# Side-chain replacements in a minibinder against a phage tail protein

The target is a phage tail protein, possibly a single domain of it.

Target sequence: MQTNEYVDVYLTVSGDTWDIISYKVYGDENYVKELMEANPSYMSITIFPSGIDIIIPDIEIKDTSAQLPWKEE

Starting binder: GKSKSKKLSKKSKKAIKTWYPVIEKNVKSGNLTTGAAFGLVNSVVKDLPDYDKPKFITSEEELEEVLDDMKDIYDDVIKDQ

Here is the predicted structure of the unmutated complex.
């Protein structure tokens, strides 16, 4: 549960995917790349088990996800 | 030597070497929504300063074209190692 003293961390639940985690922690599924970069040892995981500590980097949030053309696909 | 027409910086080639296997696995597994797949690839392409394909992918057809192009570049980068 605790990995570093002041690192934001998300504890996965079974069935999480990178986009689900991005949406849960940033409100937007478009930050998968940033999550993967902060967690390179987990890049090969596509469907998470429960209990993985995912480091949540402090990133600049772009509030345009509802207007992105590809979201309606 | 120069065997292919792709003239990308070392930074862009390194990025594709890192990201193409990750993108391929996550997109082809079907575990990302369509929007998340577009977002991942668009974010990676955005970090390629000299990549001359569309910077903003808006259709599945464009996504496939970019992925095919990334695969070609990836294969060249691995071959040159």
């Amino acid at each position: 549960m605790q990995t570093n003293e002041y690192v934001d961390v998300y504890l996965t639940v079974s069935g999480d995917t990178w986009d689900i985690i991005s949406y849960k922690v940033y409100g937007d599924e478009n930050y998968v790349k940033e999550l993967m970069e902060a967690n390179p040892s987990y890049m090969s995981i596509t469907i998470f088990p429960s209990g993985i500590d995912i480091i949540i980097p402090d990133i600049e949030i772009k509030d345009t996800s509802a207007q992105l053309p590809w979201k309606e696909e | 030597g120069k065997s292919k027409s792709k003239k990308l910086s070392k930074k862009s080639k390194k990025a594709i070497k890192t990201w193409y296997p990750v993108i391929e696995k996550n997109v082809k597994s079907g575990n990302l929504t369509t929007g998340a797949a577009f977002g991942l690839v668009n974010s990676v392409v955005k970090d390629l300063p000299d990549y001359d394909k569309p910077k903003f992918i808006t259709s599945e057809e464009e996504l496939e074209e970019v992925l095919d192009d990334m695969k070609d570049i990836y294969d060249d980068v691995i071959k040159d190692q």

All structures and binding outcomes here are computational estimates, and none has been measured.

## 1. D47F

The predicted binding call for D47F is a loss. Binder D47, in helix 2, forms a salt bridge with target K33, although it lies near the like charge of target E37. Phenylalanine cannot make that bridge, which may explain why the variant has no reliable pose. The starting design remains the current lead.

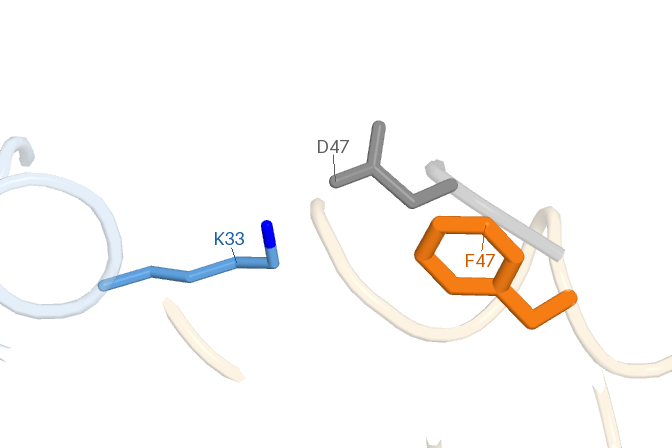
D47F on the earlier pose near target K33, with the old side chain gray, the new one orange and target residues blue. Only one of the repeated predictions is pictured each time, with dashes for its possible hydrogen bonds; the text counts only contacts that most of the models share.

## 2. L40V

The L40V variant's modelled grip on the target is looser than before. Binder L40, in helix 2, rests against target V32 and K33. Valine is shorter and probably fills this site less well, and the complex cannot be placed with confidence. L40 stays.

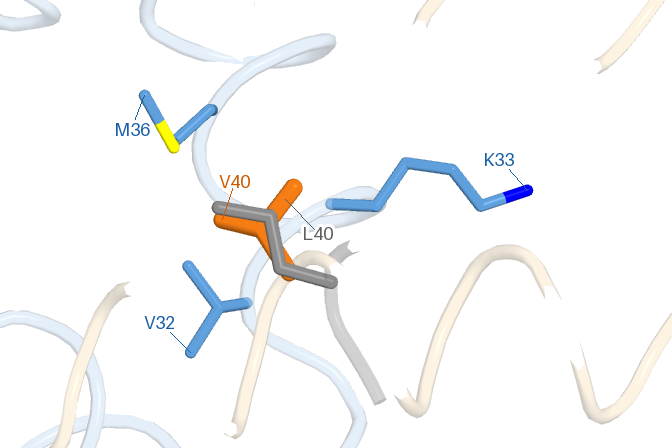
L40V with target V32, K33 and M36.

## 3. N26Y and L40E

Together, N26Y and L40E push predicted binding downward. Binder N26, in helix 1, only grazes target W18, M36, M43, I45 and T46. Tyrosine may crowd that space, while glutamate brings a charge to the hydrophobic contact with target V32. The pose is uncertain, and neither replacement is kept.

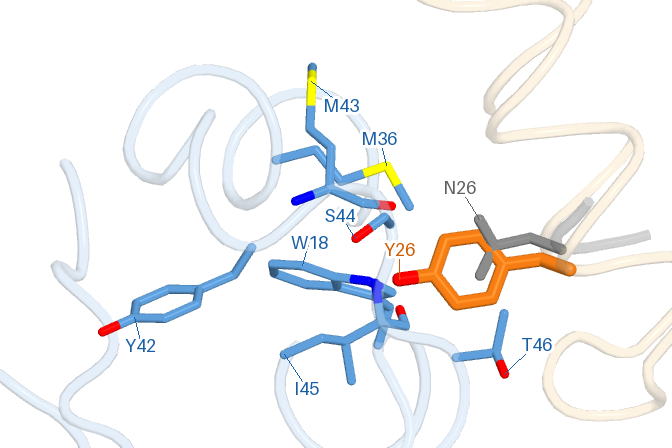
N26Y on the earlier pose, among target W18, M36, M43, I45 and T46.

## 4. W19Y, K25E and L40Y

With W19Y, K25E and L40Y, predicted affinity decreases. In helix 1, binder W19 covers target K33, M36, E37 and M43, and binder K25 hydrogen-bonds to the backbone of target S44. Glutamate cannot donate that bond, and tyrosine at binder position 40 adds a hydroxyl near target V32. No dependable pose emerges to separate these effects, and the current lead stands.

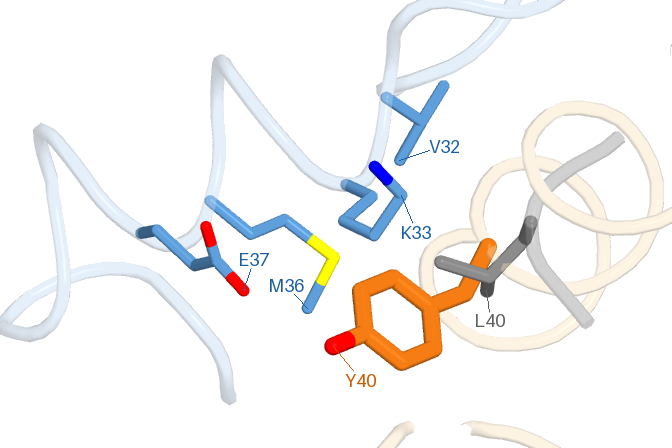
L40Y with target V32, K33, M36 and E37.

## 5. G39S

Following G39S, the binder is predicted to bind more strongly. Binder G39, in helix 2, hardly reaches target N30, whereas serine packs against it and hydrogen-bonds to both its backbone and side chain. These contacts appear to outweigh a lost hydrogen bond between the side chain of binder T33 and target D19. The variant becomes the current lead.

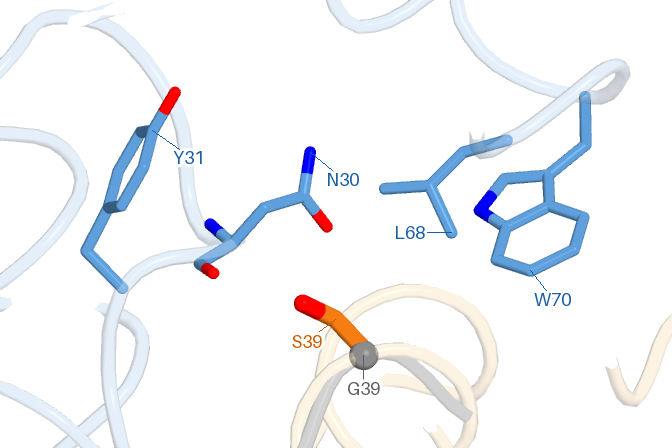
G39S with target N30, Y31, L68 and W70.

## 6. N26T and D47R

The N26T/D47R variant, set against the current lead, is a far weaker binder in the prediction. Binder N26 now leans on target T46, a contact that branched threonine could disturb. Arginine at binder position 47 could pair with target E37, but it puts a like charge in place of the salt bridge to target K33. The pose is unresolved, and both replacements are dropped.

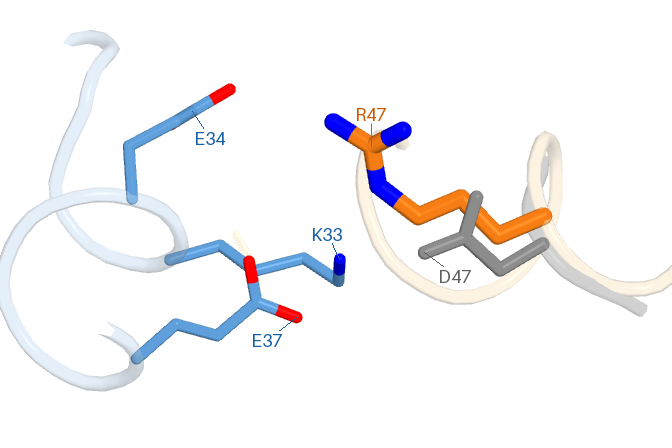
D47R on the earlier pose, near target K33, E34 and E37.

## 7. F38V and S39Q

The computed binding call for F38V with S39Q is essentially no change. Binder position 38 makes no persistent target contact with either side chain. Binder Q39 still packs against target N30 but lacks serine's hydrogen bonds, so packing may supply part of the benefit there, although F38V could mask a cost. The current lead keeps F38 and S39.

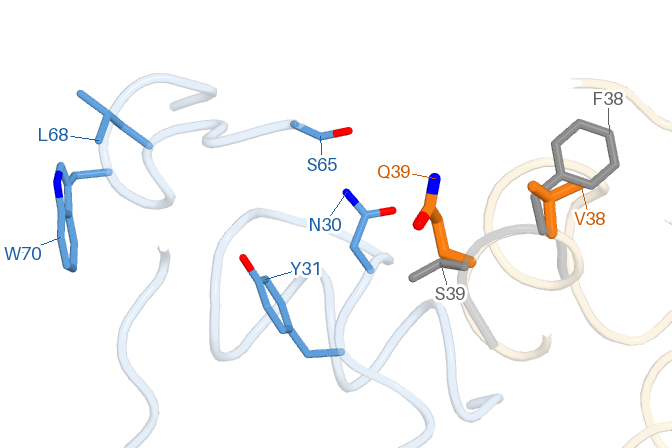
S39Q and F38V with target N30, Y31, L68 and W70.

## 8. T33F and A36K

The T33F/A36K variant's predicted grip is much looser than before. Binder T33, in the loop preceding helix 2, hydrogen-bonds to target E29 and, through its backbone, to target D19. Binder A36 nestles against both acids. Phenylalanine removes the hydroxyl, and lysine may be too large despite its complementary charge. The variant has no credible pose and is set aside.

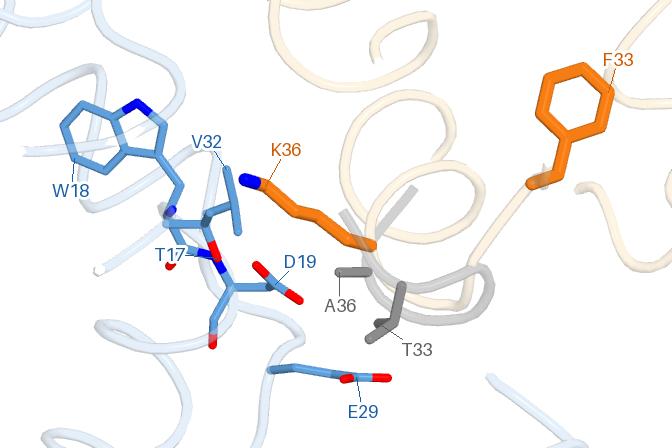
A36K and T33F on the earlier pose, with target W18, D19, E29 and V32.

## 9. V22P and L40F

V22P and L40F together push modelled binding upward. Binder F40 retains leucine's contacts with target V32 and K33 and also reaches target M36, suggesting that the site suits a larger nonpolar side chain. Binder P22, in helix 1, keeps valine's contact with target M36 but not M43. Binder K25 no longer touches target T46, and binder S39 loses its bond to the target N30 backbone. Neither replacement can be credited alone, and both enter the current lead.

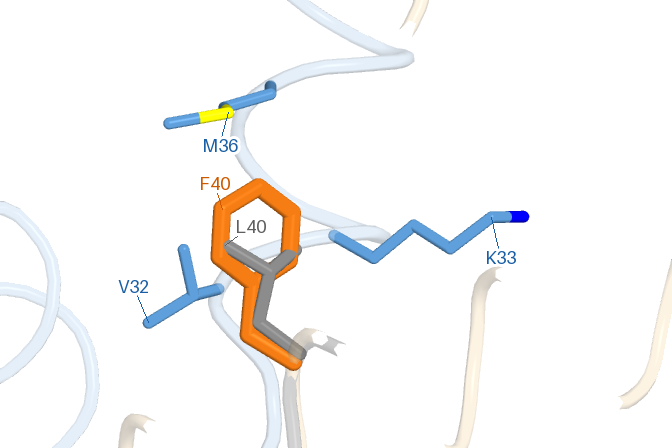
L40F with target V32, K33 and M36.

## 10. W19Y, S29G and N31Y

With W19Y, S29G and N31Y, affinity is expected to increase. Binder Y19 holds target K33 and M43 but gives up tryptophan's contacts with M36 and E37, and binder G29 loses serine's faint contact with target T46. In the loop, binder Y31 spans target T46 and I47, where asparagine reached only T46. Binder T18 gains contact with target M43, and binder S39 recovers its bond to the target N30 backbone.

W19Y also appears in variant 4, so its effect may depend on the accompanying residues. All three replacements are carried forward.

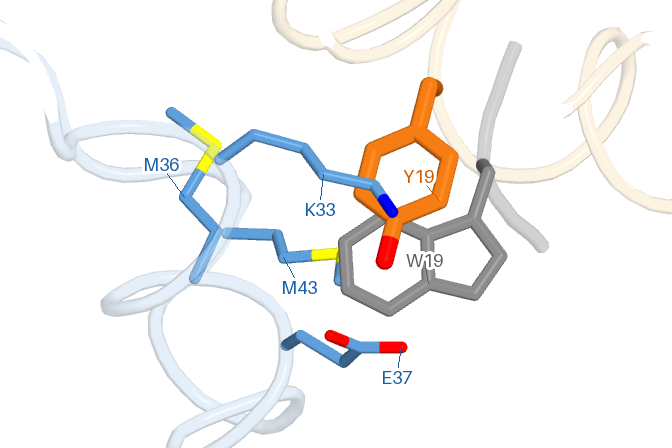
W19Y with target K33, M36, E37 and M43.

## 11. G35S, A36R and F40Y

Following G35S, A36R and F40Y, the binder is predicted to bind far more weakly. Binder G35 skims target E29 and N30, and binder A36 sits against target D19 and E29, so larger residues may hold helix 2 away. Tyrosine also adds a hydroxyl where binder F40 meets target V32, K33 and M36. The placement is unreliable, and the current lead is unchanged.

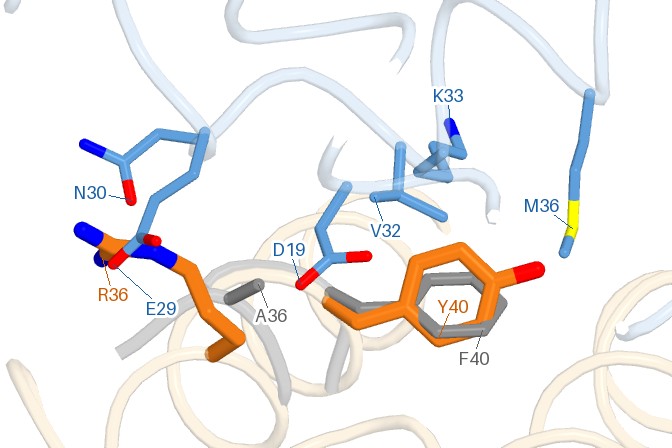
A36R and F40Y on the earlier pose, with target D19, E29, V32, K33 and M36.

## 12. D75E

The D75E variant, set against the current lead, is computed to be a far weaker binder. Binder D75 lies in helix 3 without lasting target contact, and glutamate preserves its charge. The contacts explain neither the drop nor the absence of a trustworthy pose. D75 is retained.

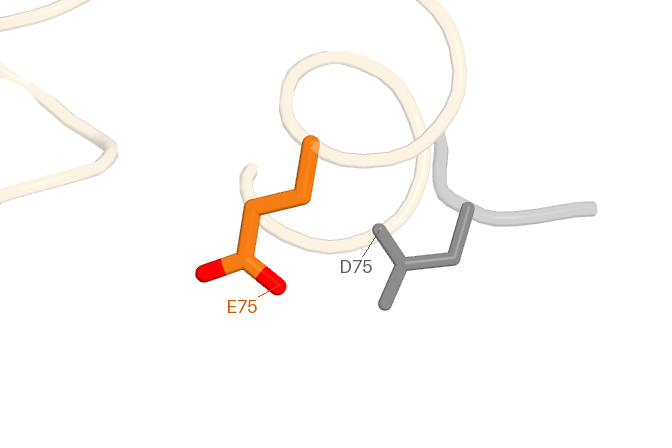
D75E on the earlier pose, with no target residue close enough to draw.

## 13. L32R and D47E

The predicted binding call for L32R with D47E is a large loss. Binder L32, in the loop, lies against target D19, and arginine may fit poorly despite its opposite charge. Glutamate at binder position 47 stays acidic, but its extra length could misalign the bridge to target K33 or approach target E37. With no settled pose, the cause remains open, and neither replacement is adopted.

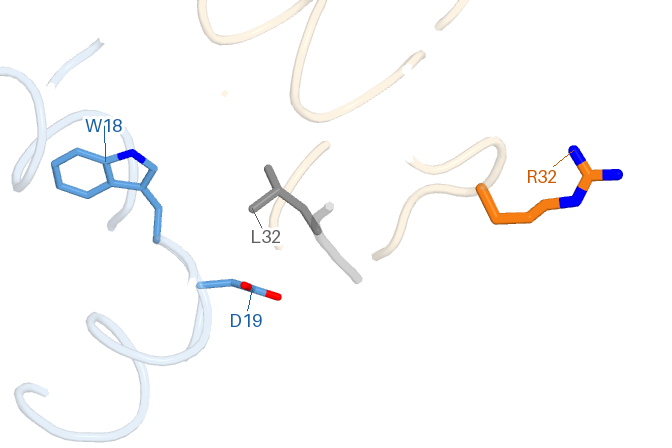
L32R on the earlier pose, beside target W18 and D19.

## 14. T18K and Y31N

The T18K/Y31N variant's modelled grip is much looser than before. Lysine introduces a charge where binder T18 meets target M43, and asparagine removes the ring covering target T46 and I47. Earlier leads tolerate N31, so its return may not explain the whole drop. The pose is doubtful, and the current lead keeps T18 and Y31.

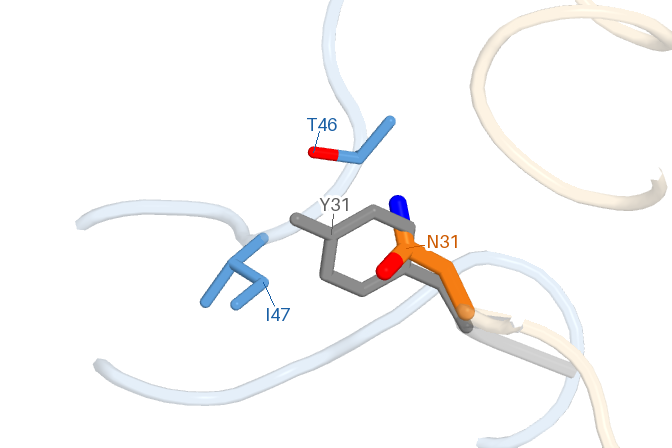
Y31N on the earlier pose, with target T46 and I47.

## 15. Y19I, T33R and G35V

Y19I, T33R and G35V push predicted binding sharply downward. Isoleucine removes the aromatic face against target K33 and M43, arginine replaces the hydroxyl bonded to target E29, and valine adds bulk near target E29 and N30. Any of these could contribute, and the model finds no convincing arrangement. The current lead stays.

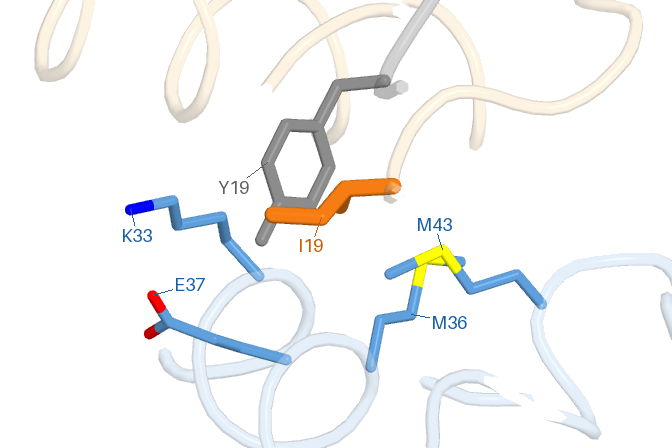
Y19I on the earlier pose, with target K33, M36, E37 and M43.

## 16. K14E and A15T

With K14E and A15T, predicted affinity increases. Neither helix 1 position touches the target consistently before or after, so the contacts do not explain the gain, though an indirect effect on the helix is possible. Both replacements are kept.

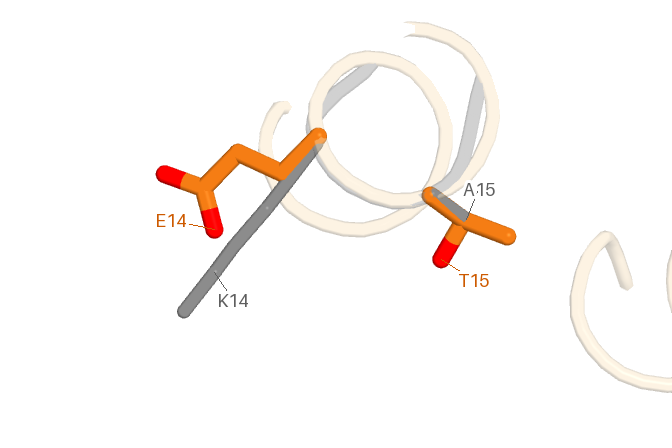
K14E and A15T, with the old binder laid onto the new pose and no target residue close enough to draw.

## The final design and what the target favors

Variant 16 is the best design overall, with a confidently modelled interface and far stronger predicted binding than the start. It carries K14E, A15T, W19Y, V22P, S29G, N31Y, G39S and L40F.

Final binder: GKSKSKKLSKKSKETIKTYYPPIEKNVKGGYLTTGAAFSFVNSVVKDLPDYDKPKFITSEEELEEVLDDMKDIYDDVIKDQ

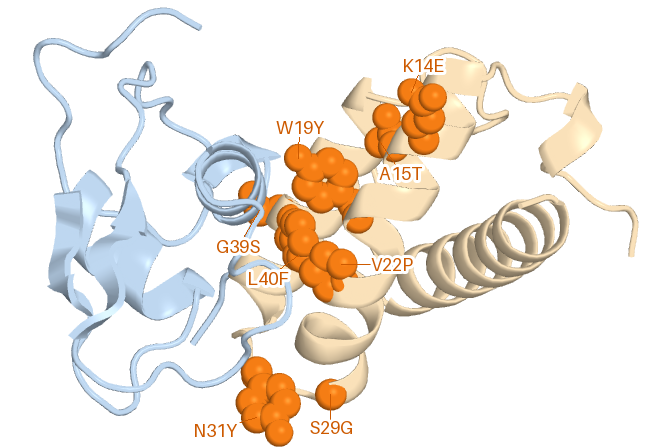
The final complex, with the target pale blue, the binder pale orange and side chains that differ from the start as orange spheres.

The predictions favor nonpolar cover for target V32, M36, M43 and the stalk of K33. Binder F40 and an aromatic residue at position 19 supply it, supported by binder T18, P22, S43 and V44. Binder Y31 extends that cover to target T46 and I47. Around it, they favor short polar side chains: binder D47 for target K33, S39 for target N30, and T33 for target E29, with its backbone bonded to target D19. Binder L32, G35 and A36 fit closely along this acidic patch.

The predictions disfavor shrinking binder position 40 or replacing D47. With less certainty, because the replacements come in groups, they also disfavor polar groups at binder position 40, bulk at 35 and 36, and long basic side chains at 32, 33 and 36, even beside the target's acids.